Q: A proline sits in a loop of the site on our target, the putative 8-oxo-dGTP diphosphatase YtkD from Bacillales.

The target sequence is: MFTYKDRAGQRVDLFWEKDRAGMKPTHVIVAALDGGRWLMTVHPGRGLEWPGGKAEPGETIEQAAVREVYEETGITAGNFTFVADYVVHADPPFCKRVFAADILSADENFPLRETEGAAYLAESDWEKSAANLSRHMSDEGMDRIRKKVLADERRRNN

The starting binder, a nanobody, is: DVQLVESGGGLVQAGGSLRLSCAASGFTFREARMYWGRQAPGKGREWVSFIMAFTDIKAYASSVKGRFTISRDNAKNTLYLQMNNLKPEDTALYYCAKFNSDDYDDTLSWGQGTQVTVSS

Folding the sequences together gives this model.
């Protein structure tokens, strides 16, 4: 477990093992890495962030991951692997599940509404692009999550 | 002080082209996320395009995608908008903007605007 404060000053507890948070995840984040590049949602107001969102009624957290990535980017992601759960101590508190994922296909004809699409951010550009990231992508917990996904990917490819 | 000065607007026939420029000063241009926005008569200001710093990531509103191209010249501290196949619906005051992020807020610093009028 790792505990820190986010950019809003809220306490966050980060769990590296599934189902240790003491609450069910209601939100998802998908960290999809392809060829050294991160799949990002391009939001005109907030900037670059990993795809994600709240699960809908009757939806598993895995179903929410598939749906949120597709809705935001037109990308079909798959082969989801657990990375972390984190609890945001808001009022009320909630849990987000972080998956790593592979990019399976792209729907070039998907009509995007407000975000105008996906972008790929190379890992080698991450630090110099800090001003392009949304606020929650640039906190200490998200940095640890990113590094874990990179380390796991290196092990998979050896 | 952030200063953004737009130019290159004017009257153009439908189907025509214009290139807008935004001269920037008072900040480190090459490190800034930059925007174009527009405001049509009687309407609110809407987002048109933005370009990130340090990468080639760009985005466009659906109404202009495929017709408009945002670019930047970091050596000249200048932001550009190439507008092709202009339509009467593109008539608006066009604004350049710089993204600001501090510990409390994300905001935009806007220029004064340059008028684009597209006639039938």
């Amino acid at each position: 477990m790792f505990t820190y404060k986010d950019r809003a000053g809220q306490r966050v507890d980060l769990f590296w093992e599934k189902d240790r948070a003491g609450m069910k995840p209601t939100h998802v984040i998908v960290a999809a890495l392809d060829g050294g590049r991160w799949l990002m949602t391009v939001h005109p107001g907030r900037g670059l962030e990993w795809p994600g969102g709240k699960a809908e009624p009757g939806e598993t957290i895995e179903q929410a991951a598939v749906r949120e990535v597709y809705e935001e980017t037109g990308i079909t992601a798959g082969n989801f692997t657990f990375v972390a759960d984190y609890v945001v101590h808001a009022d009320p508190p909630f849990c987000k599940r972080v998956f790593a994922a592979d990019i399976l296909s792209a729907d070039e004809n998907f009509p995007l509404r407000e975000t105008e699409g996906a972008a790929y951010l190379a890992e080698s550009d991450w630090e110099k692009s800090a001003a392009n990231l949304s606020r929650h992508m640039s906190d200490e917990g998200m940095d640890r999550i990113r590094k874990k996904v990179l380390a796991d990917e290196r092990r998979r490819n050896n | 002080d952030v200063q953004l000065v737009e130019s290159g607007g004017g009257l153009v026939q439908a189907g025509g082209s214009l290139r807008l420029s935004c001269a920037a000063s008072g900040f480190t241009f090459r490190e800034a996320r930059m925007y174009w926005g527009r405001q049509a008569p009687g309407k609110g200001r809407e987002w048109v395009s933005f370009i990130m710093a340090f990468t080639d990531i760009k985005a466009y509103a659906s109404s202009v995608k495929g017709r408009f191209t945002i670019s930047r010249d970091n050596a000249k501290n200048t932001l550009y908008l190439q507008m092709n196949n202009l339509k009467p619906e593109d008539t608006a005051l066009y604004y350049c903007a710089k993204f600001n992020s501090d510990d409390y807020d994300d905001t935009l610093s806007w220029g004064q605007g340059t008028q684009v009028t597209v006639s039938s």

How do they meet?

A: All structures and outcomes here are computed, and none is confirmed by experiment. Numbering is sequential along each chain, with no antibody scheme. The binder's Tyr35, Trp47 and Phe50 surround that proline, target Pro44. Binder Arg33 and the CDR2 loop reach the target helix bearing Asn132, while the acidic CDR3 meets target Arg135.

Q: Does changing the binder's aspartate 105 to glutamate and leucine 108 to phenylalanine reduce binding?

A: No, predicted binding increases, making this the current lead. In CDR3, position 105 trades a backbone hydrogen bond to target Arg135 for a glancing contact, and neither residue at 108 steadily touches the target. These contacts do not explain the gain.

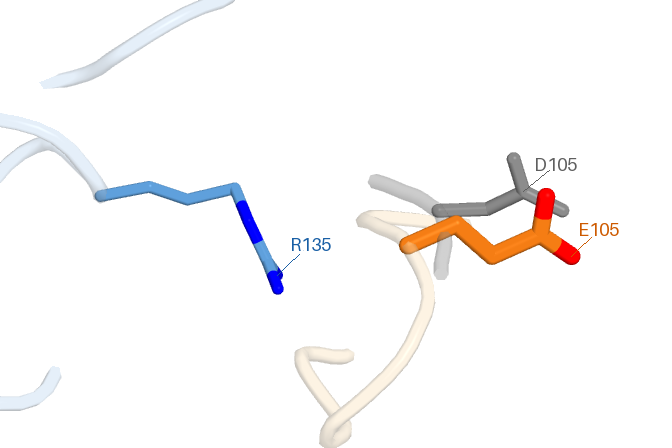
Aspartate 105 to glutamate beside target Arg135, with the old side chain gray, the new orange and the target blue. Here and below, any dashes link polar atoms that lie close in one sampled model; a bond that most other predictions lack is treated as absent in the text.

Q: Would you expect isoleucine 57 to valine, with aspartate 106 to alanine, to destabilise the complex?

A: Yes, it is likely destabilised severely, with no reliable pose predicted. In the current lead, Ile57 in CDR2 rests against target Val42, Leu48 and Ala119, and Asp106 in CDR3 forms a salt bridge with target Arg135. Lost hydrophobic bulk, lost charge or both could be responsible.

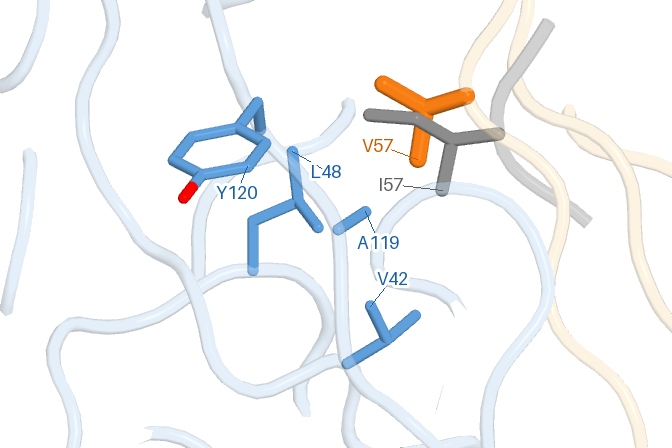
Isoleucine 57 to valine among target Val42, Leu48, Ala119 and Tyr120.

Q: If we changed tyrosine 35 to phenylalanine and isoleucine 57 to tryptophan, should the binder improve?

A: No, expect a steep decline and no dependable placement. Phenylalanine lacks the hydroxyl with which Tyr35, in CDR1, hydrogen-bonds to the backbone of target Pro44. Tryptophan may also crowd the patch that isoleucine fits, but the two effects cannot be separated.

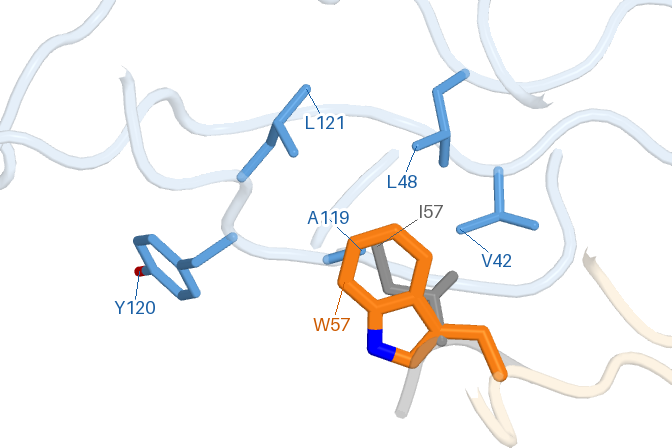
Isoleucine 57 to tryptophan near target Val42, Leu48, Ala119 and Leu121.

Q: Does the threonine 55 to valine variant show enhanced affinity over the current lead?

A: Yes, predicted affinity is enhanced, and the mutation is kept. Thr55 in CDR2 only grazes target Leu121, Asp125 and Ser129, whereas valine settles against Asp125. A methyl replaces a hydroxyl with little change in shape, which probably lowers the cost of shedding water against this helix.

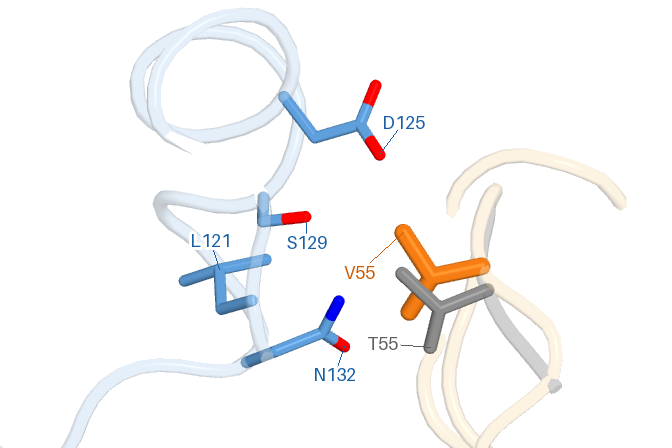
Threonine 55 to valine beside target Leu121, Asp125, Ser129 and Asn132.

Q: Does changing tyrosine 35 to lysine and alanine 53 to leucine reduce binding?

A: Yes, predicted binding falls sharply, leaving no convincing arrangement. Lysine removes the ring lying against target Pro44, and aromatic rings generally suit proline well. Leucine adds bulk where the CDR2 backbone hydrogen-bonds to target Asn132. Either could do the damage.

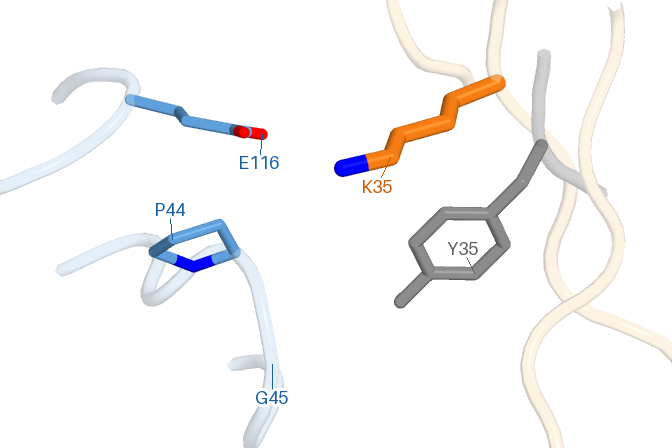
Tyrosine 35 to lysine near target Pro44, Gly45 and Glu116.

Q: Would you expect aspartate 102 to arginine, with glutamate 105 back to aspartate, to destabilise the complex?

A: No, stability likely stays about the same, and the current lead stands. The binder's backbone at 102, 103 and 105 loses hydrogen bonds to target Arg135. Meanwhile binder Asp103 gains a salt bridge to target Arg7, and binder Tyr104 engages the target at Arg7 and Ala8. The exchanges seem to cancel.

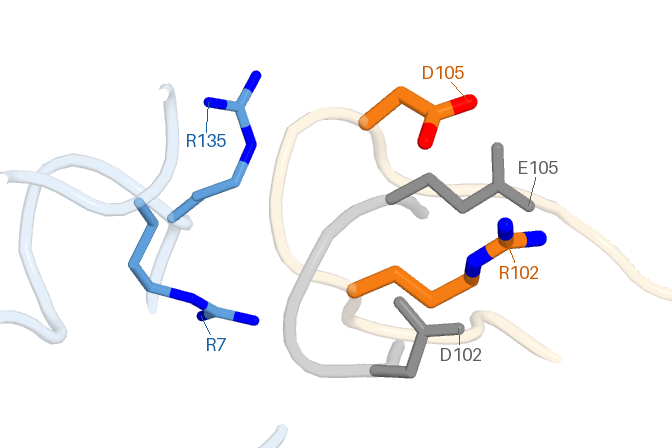
Aspartate 102 to arginine and glutamate 105 to aspartate, with target Arg7 and Arg135.

Q: If we changed arginine 33 to glutamine, should we expect improvement?

A: No, expect a large decline, with the binder's position left uncertain. Arg33 in CDR1 hydrogen-bonds to the backbone of target Ala131 and lies against Asn132 next to it. As this is the only mutation, arginine's reach or its charged, hydrogen-donating tip appears to matter.

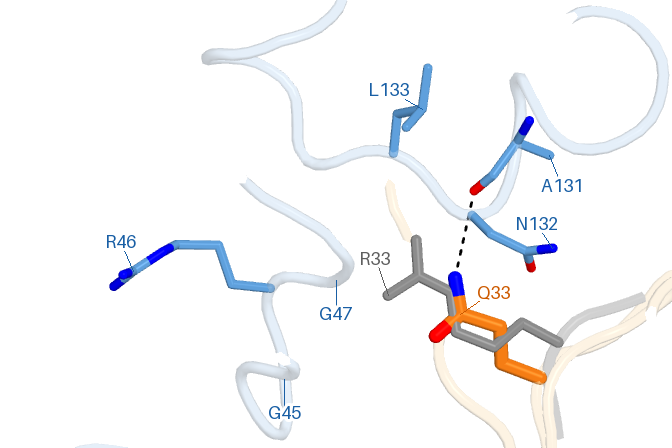
Arginine 33 to glutamine near target Gly45, Ala131 and Asn132.

Q: Does aspartate 102 to threonine enhance affinity over the current lead?

A: No, predicted affinity is comparable, so aspartate stays. Both residues hydrogen-bond to target Arg7 and Arg135 through their own backbone, which may explain why this CDR3 side chain matters little.

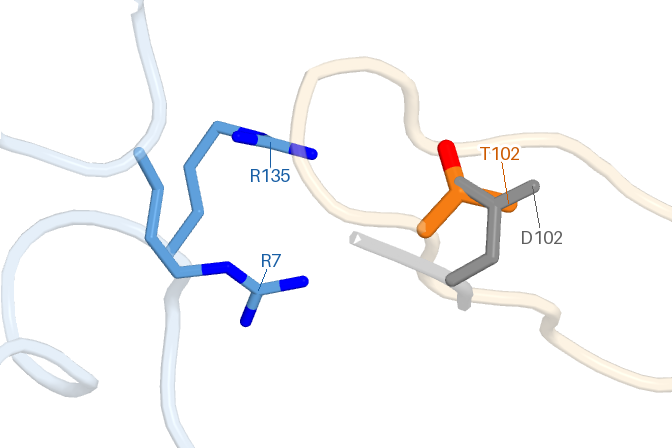
Aspartate 102 to threonine with target Arg7 and Arg135.

Q: Does changing isoleucine 57 to tyrosine and aspartate 102 to serine reduce binding?

A: Yes, the predicted loss is large, and no trustworthy pose emerges. Since 102 tolerates threonine, suspicion falls on tyrosine, whose ring may not fit where Ile57 meets target Leu48 and Ala119. This trial does not isolate it, though.

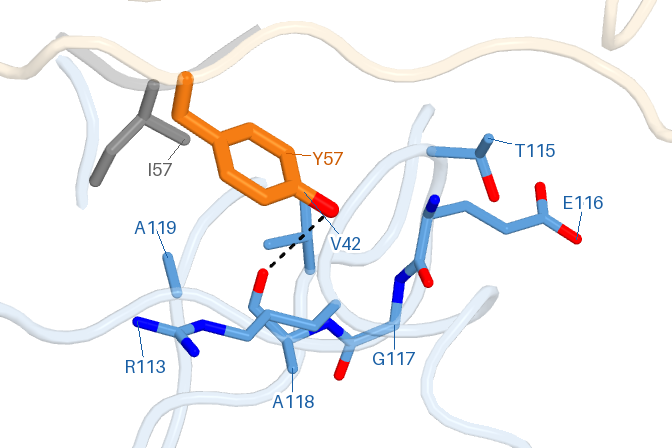
Isoleucine 57 to tyrosine near target Val42, Glu116 and Ala119.

Q: Would you expect alanine 53 to leucine, with phenylalanine 99 to threonine, to destabilise the complex?

A: Yes, likely by a wide margin. Leu53 keeps the backbone bond to target Asn132 and adds contact with Ala131, while position 99 in CDR3 still only brushes target Gly45. Although binder Phe108 now meets that glycine, Ile57 loses target Leu48, and Asp102 and Asp106 lose contacts with target Arg135. The binder may shift, giving up more than it gains.

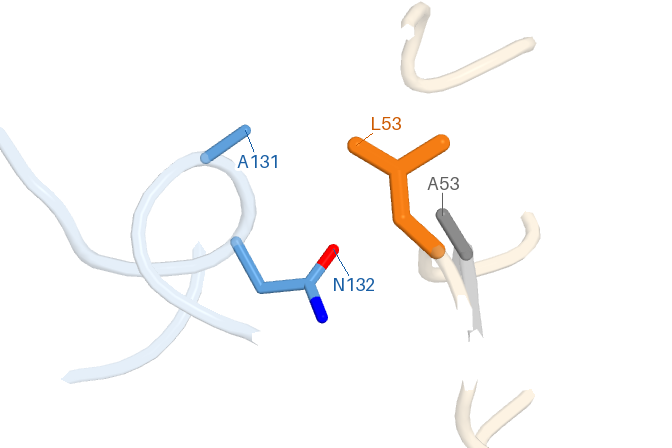
Alanine 53 to leucine beside target Ala131 and Asn132.

Q: If we changed isoleucine 57 to glutamine, should the binder improve?

A: No, expect a severe decline, without a credible bound arrangement. This mutation alone puts a polar amide where isoleucine covers target Leu48 and Ala119. Those side chains offer no hydrogen bonds, so the patch probably needs a hydrophobic partner.

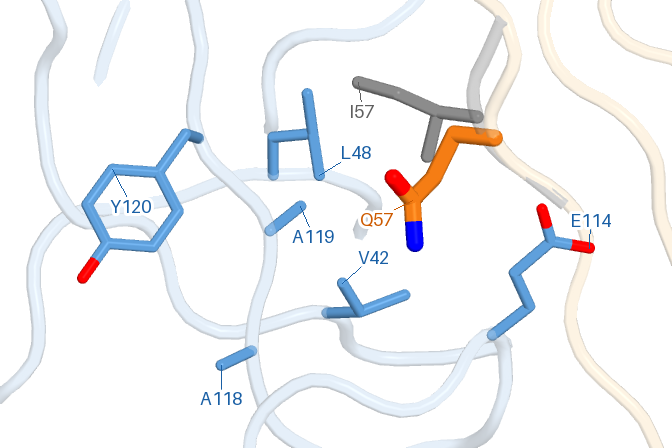
Isoleucine 57 to glutamine near target Val42, Leu48 and Ala119.

Q: Does the variant with phenylalanine 54 to asparagine and isoleucine 57 to valine show enhanced affinity?

A: No, predicted affinity is greatly diminished. Asn54 in CDR2 keeps phenylalanine's contact with target Lys128 and adds a hydrogen bond to its backbone. Val57 retains target Ala119 but no longer reaches Leu48. Both trials containing Val57 fare badly, suggesting that one missing carbon matters.

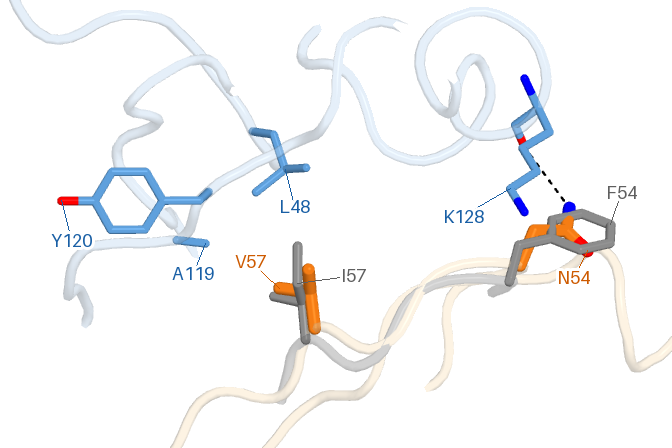
Isoleucine 57 to valine and phenylalanine 54 to asparagine, with target Leu48, Ala119 and Lys128.

Q: Does phenylalanine 54 to asparagine, paired with phenylalanine 99 to histidine, reduce binding?

A: No, predicted binding increases, and both join the current lead. Asn54 again bonds to the backbone of target Lys128, while His99 merely skims target Gly45. Binder Arg33 gains a hydrogen bond to that glycine's backbone, Asp106 shifts its packing from target Arg135 to Gly45, and binder Asp103 gains a salt bridge with target Arg7. Neither mutation earns sole credit, but the result further implicates valine in the previous trial.

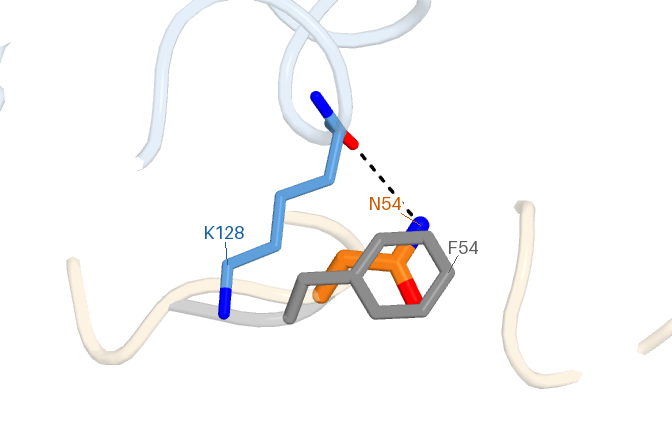
Phenylalanine 54 to asparagine beside target Lys128.

Q: Would you expect valine 55 to serine, with glutamate 105 to glycine, to destabilise the complex?

A: Yes, it is likely much less stable. Val55 leans on target Asp125 and Lys128, whereas serine just grazes Asn132. Binder Asn54 loses its hold on target Lys128, and binder Arg33 its bond to target Gly45. Position 105 remains in faint contact with target Arg135. Serine may be too small and polar for the helix face, though glycine could also loosen CDR3.

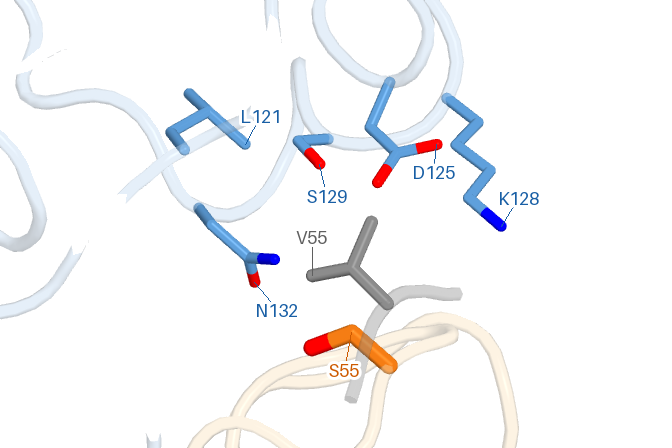
Valine 55 to serine near target Asp125, Lys128 and Asn132.

Q: If we changed histidine 99 back to phenylalanine and glutamate 105 to tyrosine, should we expect improvement?

A: No, expect a decline. Both positions keep their marginal contacts, 99 with target Gly45 and 105 with target Arg135. However, binder Arg33 and Asp106 let go of that glycine, and Asp103 loses its salt bridge to target Arg7, although binder Asp102 gains a backbone bond there. The lost contacts are those that arrive alongside His99, hinting that it helps arrange the loops, but tyrosine could contribute.

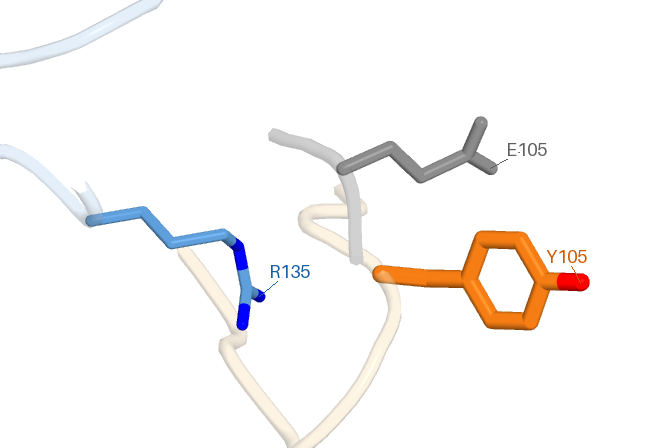
Glutamate 105 to tyrosine beside target Arg135.

Q: Which design is best overall?

A: The one carrying Asn54, Val55, His99, Glu105 and Phe108. It is predicted to bind far better than the start, with a confidently modelled interface.

Its sequence is: DVQLVESGGGLVQAGGSLRLSCAASGFTFREARMYWGRQAPGKGREWVSFIMANVDIKAYASSVKGRFTISRDNAKNTLYLQMNNLKPEDTALYYCAKHNSDDYEDTFSWGQGTQVTVSS

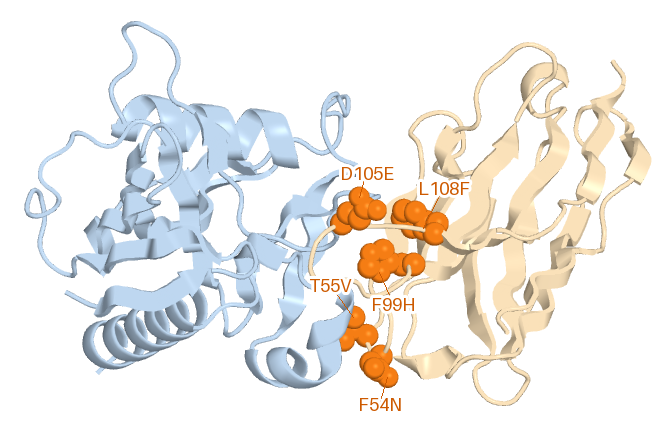
The whole final complex, with the target pale blue, the binder pale orange and side chains that differ from the start as orange spheres.

Q: What does this target want from a binder?

A: The predictions favor aromatic rings around target Pro44, supplied by binder Tyr35, Trp47 and Phe50, and a long hydrogen-bond donor, Arg33, reaching the target backbone at Gly45 and Ala131. Target Leu48 takes hydrophobic contact from binder Met52 and Ile57, though the roles of binder positions 47, 50 and 52 rest on contacts alone. Along the helix, they favor a small Ala53, a hydrogen-bonding Asn54 and a nonpolar Val55 in the binder. In CDR3, acidic Asp103 and Asp106 pair with target Arg7 and Arg135, perhaps helped by binder His99, while 102 is more permissive.

They argue against shortening Arg33 or making Ile57 polar. On the weaker evidence of paired mutations, they also disfavor shrinking or enlarging Ile57, replacing Tyr35, adding bulk at 53, placing serine at 55 and removing the charge of Asp106.